The target is a DNA-binding transcriptional regulator of the ArsR family, from Methylobacteriaceae.

Target sequence: MLNESETLGILIALAQESRLRILRLLLRELPAGLPAGRIAETLGCTPSTLSFHLGHLERVGLVHSRRRAQSIIYAANPETLSGLIGFLSQDCCGGVPESCLPVVPAPAACGPPQELVEG

Starting binder: MKINKEFKEKVAEQLVRIYKRLLKRMEKEGRDTEEAREELFKEFVYIFIIVLDLIDFYFNAMKKRKKKNG

All structures and binding outcomes here are computational predictions, and none has been measured.

## Variant 1: Arg21Leu

Arg21Leu, in the binder's first helix, leaves computed binding about level with the starting sequence. The starting binder has no reliable placement on the target, and the new leucine only grazes target Leu101. The parent sequence stays as it is.

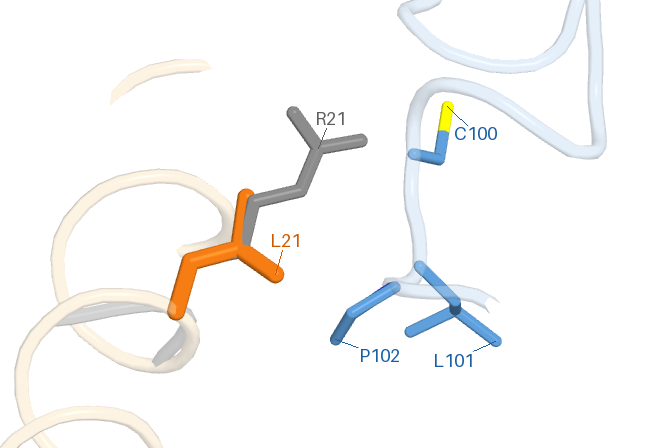
Arg21Leu near target Cys100, Leu101 and Pro102, with the old binder overlaid on the new pose, the old side chain gray, the new one orange and target residues blue. Here and below, any dashes link polar atoms that lie close in one sampled model; a bond that most other predictions lack is treated as absent in the text.

## Variant 2: Asp53Glu and Leu54Phe

With Asp53Glu and Leu54Phe in the second helix, the variant ranks about the same as the parent sequence. One mutation lengthens an acid and the other enlarges a hydrophobic residue, but the binder's position remains too uncertain to assign contacts. Neither is kept.

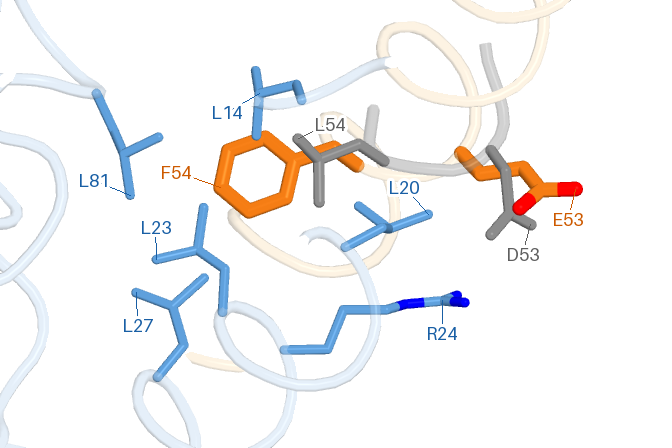
Asp53Glu and Leu54Phe with target Leu14, Leu20, Leu23, Arg24, Leu27 and Leu81.

## Variant 3: Gln14Tyr and Tyr46Gln

Gln14Tyr and Tyr46Gln together score below the parent sequence. The first helix gains an aromatic ring and the second loses one. Neither sequence docks convincingly, so contacts cannot explain the decline, and both mutations are dropped.

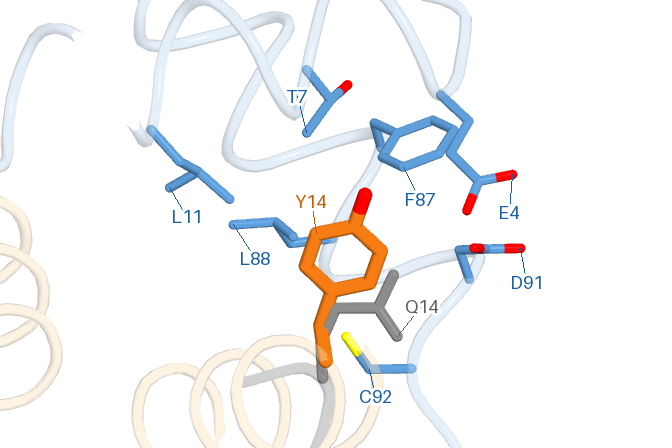
Gln14Tyr near target Leu11, Phe87 and Leu88, with the old binder overlaid.

## Variant 4: Phe48Glu

Phe48Glu, in the second helix, improves the modelled interface. The binder now adopts a defined position, although Glu48 itself makes no consistent contact with the target. The benefit is presumably indirect: replacing a hydrophobic ring with a charge may discourage competing orientations. This variant becomes the parent sequence.

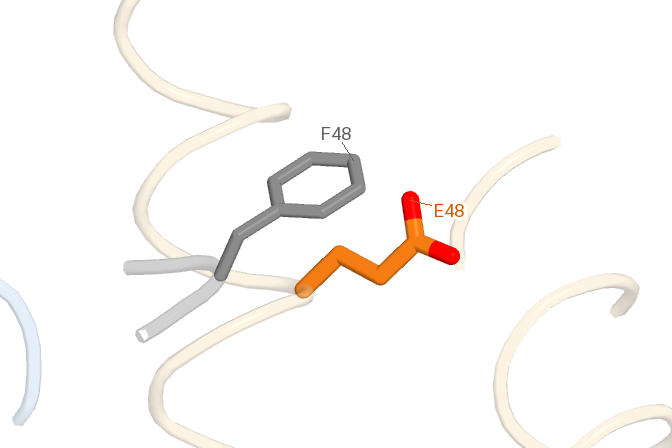
Phe48Glu, with no target residue close enough to be drawn.

## Variant 5: Leu15Tyr and Ile55Leu

Computed binding falls sharply with Leu15Tyr and Ile55Leu. In the parent sequence, Leu15 of the first helix rests against target Leu11 and Leu88, while Ile55 of the second meets target Ile85. The variant no longer docks reliably. Tyrosine may be too bulky for this hydrophobic patch, or leucine's different branching may spoil the fit. Both are discarded.

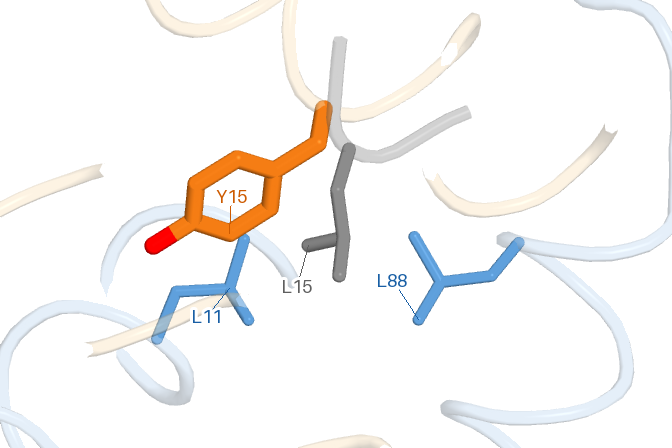
Leu15Tyr beside target Leu11 and Leu88.

## Variant 6: Lys24Ile and Leu54Phe

The combination of Lys24Ile and Leu54Phe scores about even with the parent sequence. Binder position 24, in the first helix, has no lasting target contact in either form. Leu54 lies against target Leu14, Leu20 and Leu23, whereas Phe54 reaches target Leu27 and Leu81 as the binder repositions.

Binder Tyr58 gains a hydrogen bond to target Ser82 but loses packing with target Pro78 and Ser82, and binder Ala61 leaves target Leu27. The gains and losses seem to cancel, and the parent sequence stands.

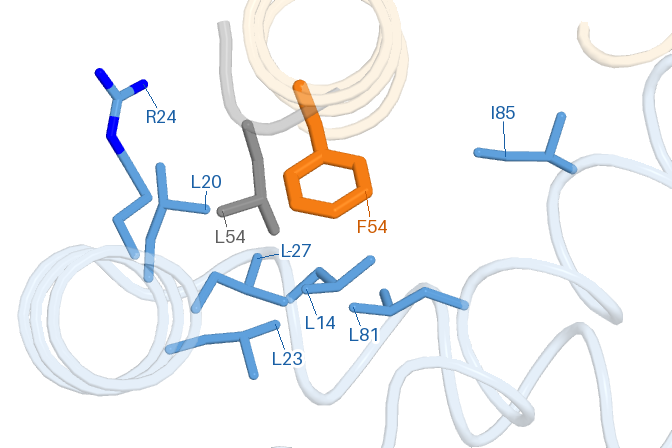
Leu54Phe among target Leu14, Leu20, Leu23, Leu27 and Leu81.

## Variant 7: Lys10Arg and Ile18Met

Lys10Arg and Ile18Met, both in the first helix, raise computed binding. Lys10 only brushes target Leu88 and Ser89. With the binder slightly differently placed, Arg10 lies against target Ser89 and Asp91 and forms a salt bridge with the latter.

Ile18's glancing contacts give way to firm packing of Met18 against target Glu4, Thr7, Leu8 and Leu11, plausibly because the longer, flexible side chain reaches the target helix more easily. Either mutation could account for the gain, and both are carried forward.

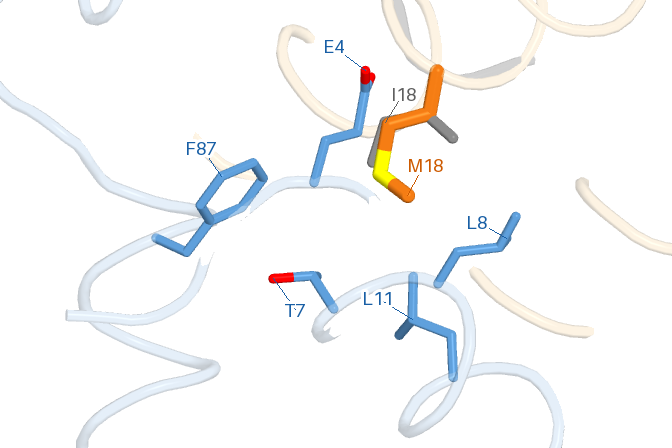
Ile18Met with target Glu4, Thr7, Leu8, Leu11 and Phe87, with the old binder overlaid.

## Variant 8: Leu22Gln and Tyr46Lys

Adding Leu22Gln and Tyr46Lys gives a variant that ranks better than the parent sequence. Gln22, in the first helix, retains leucine's contact with target Leu8. Lys46, in the second, stays against target Ala15 as tyrosine did and adds a hydrogen bond to its backbone.

The binder also resettles, with Arg10 hydrogen bonding to the backbone of target Ser89 and Tyr58 to that of target Pro78. These polar anchors may help fix the hydrophobic faces in register. Both mutations join the parent sequence.

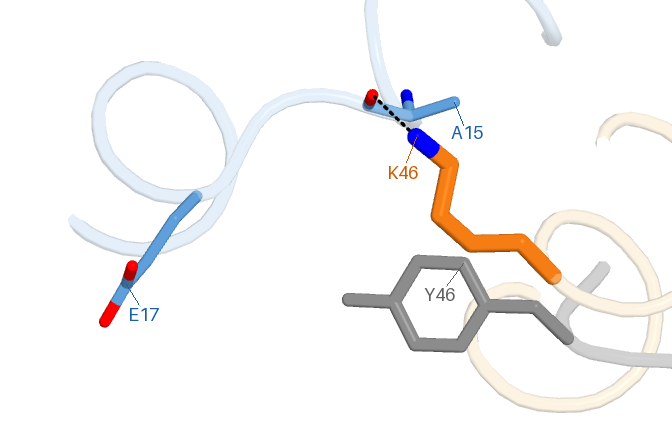
Tyr46Lys beside target Ala15 and Glu17.

## Variant 9: Asp53Leu

Asp53Leu makes the modelled interface deteriorate badly. Asp53 has only a light contact with target Arg24, and leucine loses even that. The drop is large for so slight a contact, which suggests that a negative charge near this arginine matters. The earlier variant with Glu53 kept the charge and ranked level, though without a trustworthy pose. Asp53 is retained.

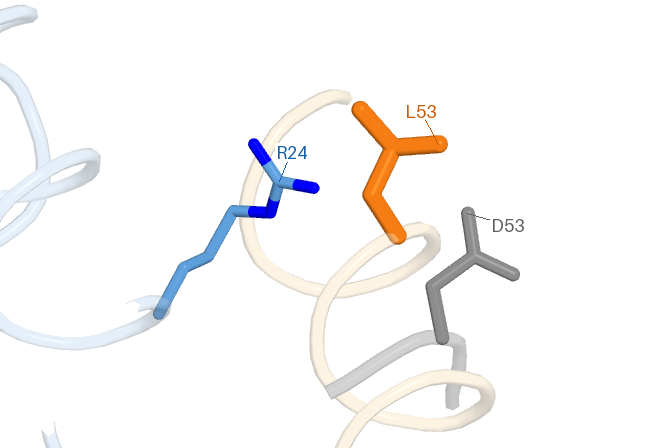
Asp53Leu next to target Arg24.

## Variant 10: Leu54Glu and Phe59Met

Leu54Glu with Phe59Met, both in the second helix, scores far below the parent sequence. Glu54 forms a salt bridge with target Arg24 and still meets target Leu20, but gives up target Leu14 and Leu23. Met59 preserves the contact with target Ile85.

Binder Phe57 loses target Leu27, and binder Tyr58 trades packing with target Pro78 and Ser82 for that leucine. A charge among leucines probably costs more than the salt bridge returns, although Met59 may share the blame. Neither mutation is kept.

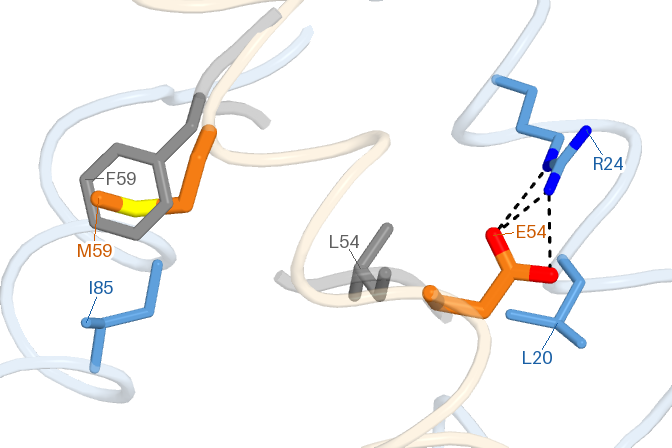
Leu54Glu and Phe59Met with target Leu20, Arg24 and Ile85, with the old binder overlaid.

## Variant 11: Lys5Asn and Phe57Ile

Computed binding goes down with Lys5Asn and Phe57Ile. Binder position 5, early in the first helix, stays clear of the target. Phe57 spans target Arg24, Leu27 and Arg28, while the smaller isoleucine reaches only Arg24.

Binder Tyr58 also loses its backbone bond to target Pro78, and binder Arg65 leaves target Leu30. The missing ring is the likelier cause, since its broad face can cover both a leucine and the aliphatic stems of arginines. The parent sequence is unchanged.

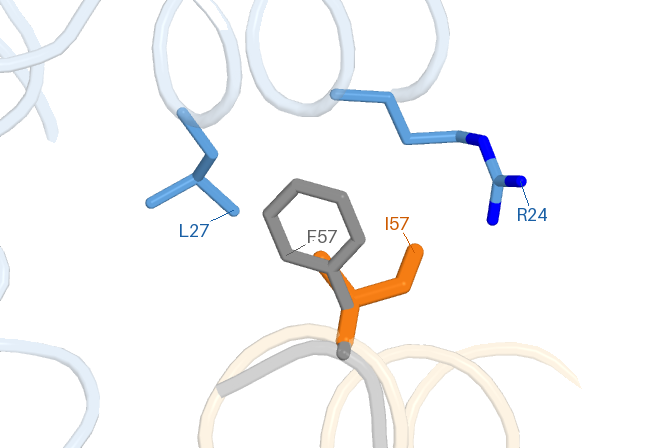
Phe57Ile with target Arg24 and Leu27, with the old binder overlaid.

## Variant 12: Ala12Ser and Val51Met

With Ala12Ser and Val51Met, the modelled interface improves. Neither alanine nor serine at binder position 12 engages the target. In the second helix, Val51 scarcely reaches target Leu11 and Leu88, whereas Met51 nestles against both and adds target Leu84.

The binder shifts, bringing its Met62 against target Leu30. Better filling of the space between the leucines is a plausible explanation, though Met51 is not tested alone. Both mutations are adopted.

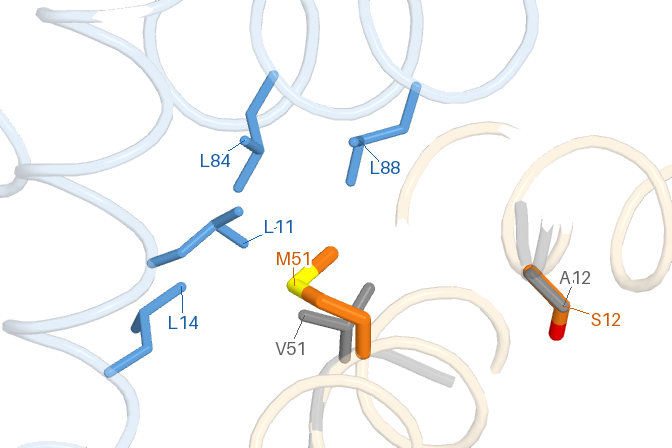
Val51Met and Ala12Ser with target Leu11, Leu14, Leu84 and Leu88, with the old binder overlaid.

## Variant 13: Ile50Arg and Phe57Tyr

The variant carrying Ile50Arg and Phe57Tyr ranks much worse than the parent sequence. Ile50, in the second helix, contacts target Leu14, Ala15 and Leu20, and arginine loses Leu14 while bringing a charge to this nonpolar patch. Tyr57 keeps phenylalanine's partners and hydrogen bonds to the backbone of target Arg24.

As the binder moves, its Gln14 and Arg17 bond to the backbone of target Asp91 and Cys92, respectively. However, binder Lys46 loses packing with target Ala15, Tyr58 its bond to target Pro78, and Met62 its contact with target Leu30. The new hydrogen bonds apparently cannot compensate, and both mutations are rejected.

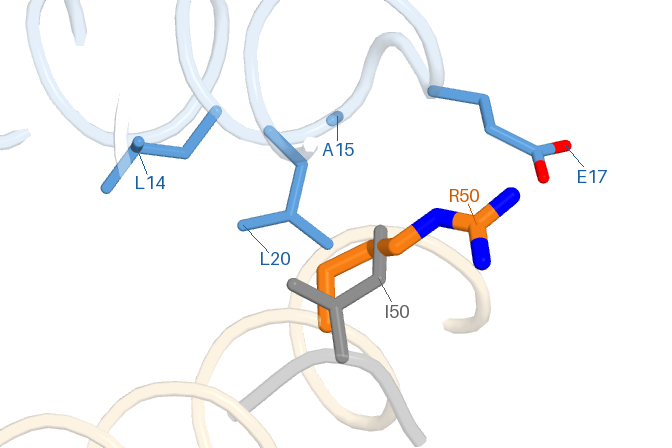
Ile50Arg among target Leu14, Ala15, Glu17 and Leu20.

## Variant 14: Arg10Phe and Phe57Tyr

Arg10Phe paired with Phe57Tyr lowers computed binding steeply. Phe10 lies against target Ser89, Asp91 and Cys92, but its ring cannot replace arginine's hydrogen bond to the Ser89 backbone. Tyr57 touches the same residues as Phe57.

The binder moves again, and its Leu54 exchanges target Leu20 for Leu23. Its Tyr58 bond to target Pro78 and Met62 contact with target Leu30 disappear, as in the previous variant. That repetition casts suspicion on Tyr57, without isolating it. Neither mutation is carried forward.

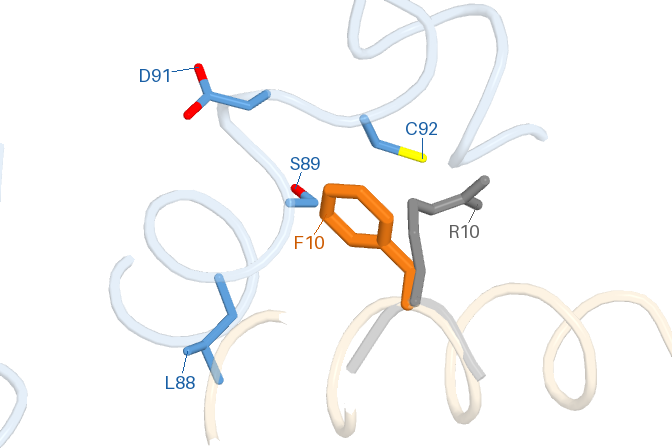
Arg10Phe near target Leu88, Ser89, Asp91 and Cys92, with the old binder overlaid.

## Variant 15: Met1Pro and Gly70Gln

Met1Pro and Gly70Gln, at the binder's two ends, leave the modelled interface about as good as before. Met1's faint contact with target Glu118 vanishes, and position 70 stays free of the target. Binder Met62 slips off target Leu30 as the pose adjusts, suggesting that this contact is dispensable. The parent sequence is retained.

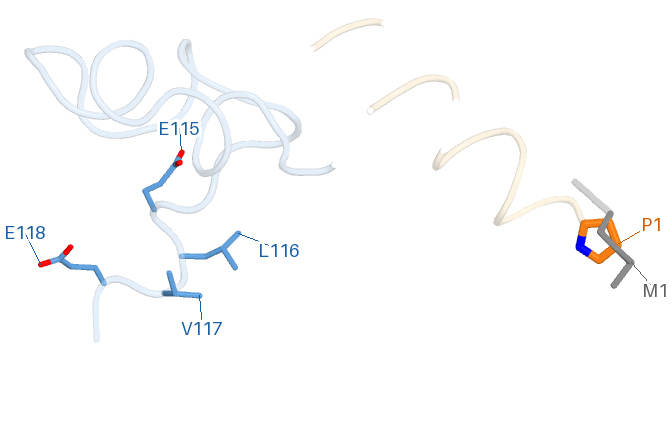
Met1Pro near target Glu115, Leu116, Val117 and Glu118.

## Variant 16: Arg21Asn and Ala61Ile

Arg21Asn together with Ala61Ile scores above the parent sequence. Arg21 packs and forms a salt bridge with target Glu4, and Asn21 replaces this with a hydrogen bond. In the second helix, Ala61 only skims target Leu27, while the larger isoleucine rests against target Arg28.

Binder Tyr58 gains contact with target Leu27 and swaps packing with target Ser82 for a hydrogen bond, while binder Met62 loses target Leu30. A snugger fit around Tyr58 and Ile61 may explain the gain, but the two mutations' effects cannot be separated. Both are kept.

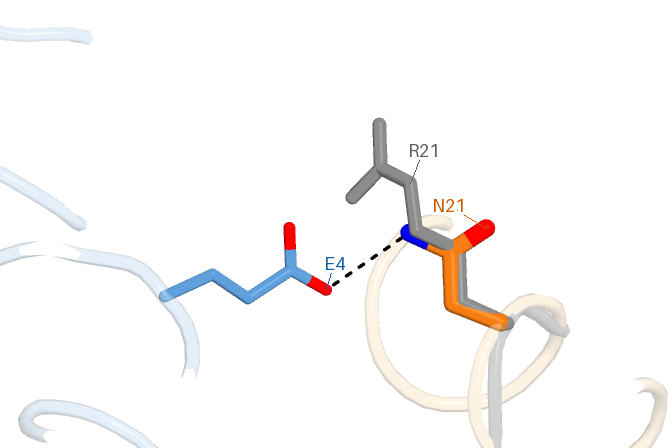
Arg21Asn beside target Glu4, with the old binder overlaid.

## What the predictions favor

Variant 16 is the best design overall, ranking far better than the start with a confidently predicted interface. It carries Lys10Arg, Ala12Ser, Ile18Met, Arg21Asn, Leu22Gln, Tyr46Lys, Phe48Glu, Val51Met and Ala61Ile.

Final binder: MKINKEFKERVSEQLVRMYKNQLKRMEKEGRDTEEAREELFKEFVKIEIIMLDLIDFYFNIMKKRKKKNG

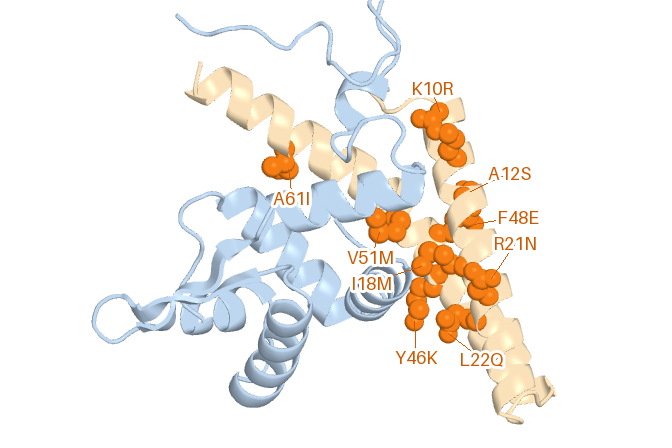
The final complex, with the target pale blue, the binder pale orange and side chains that differ from the start as orange spheres.

The predictions favor two helices covering the target's leucine-rich surface with nonpolar side chains. Binder Leu15, Met18, Ile47 and Met51 gather around target Leu11 and Leu88, with the long methionines replacing branched residues that fell short. Binder Ile50 and Leu54 cover target Leu14, Ala15 and Leu20, while Phe7, Ile55 and Phe59 meet target Ile85. Phenylalanine at binder position 57 and isoleucine at 61 suit the stretch from target Arg24 to Arg28.

Polar groups are favored where they have partners. Binder Asp53 forms a salt bridge with target Arg24, and binder Lys66 with target Glu98. Binder Arg10, Gln14, Lys46 and Tyr58 hydrogen bond to the backbone of target Ser89, Phe87, Ala15 and Pro78, respectively, and binder Asn21 bonds to target Glu4. At binder position 48, outside the interface, glutamate is preferred to phenylalanine.

The clearest thing to avoid is replacing the acid at binder position 53 with a hydrophobic residue. Evidence from paired mutations also argues against charges at binder positions 50 and 54, aromatic rings at 10 and 15, and isoleucine or tyrosine at 57. Extra salt bridges or hydrogen bonds do not raise predicted binding when they come at the expense of the hydrophobic fit.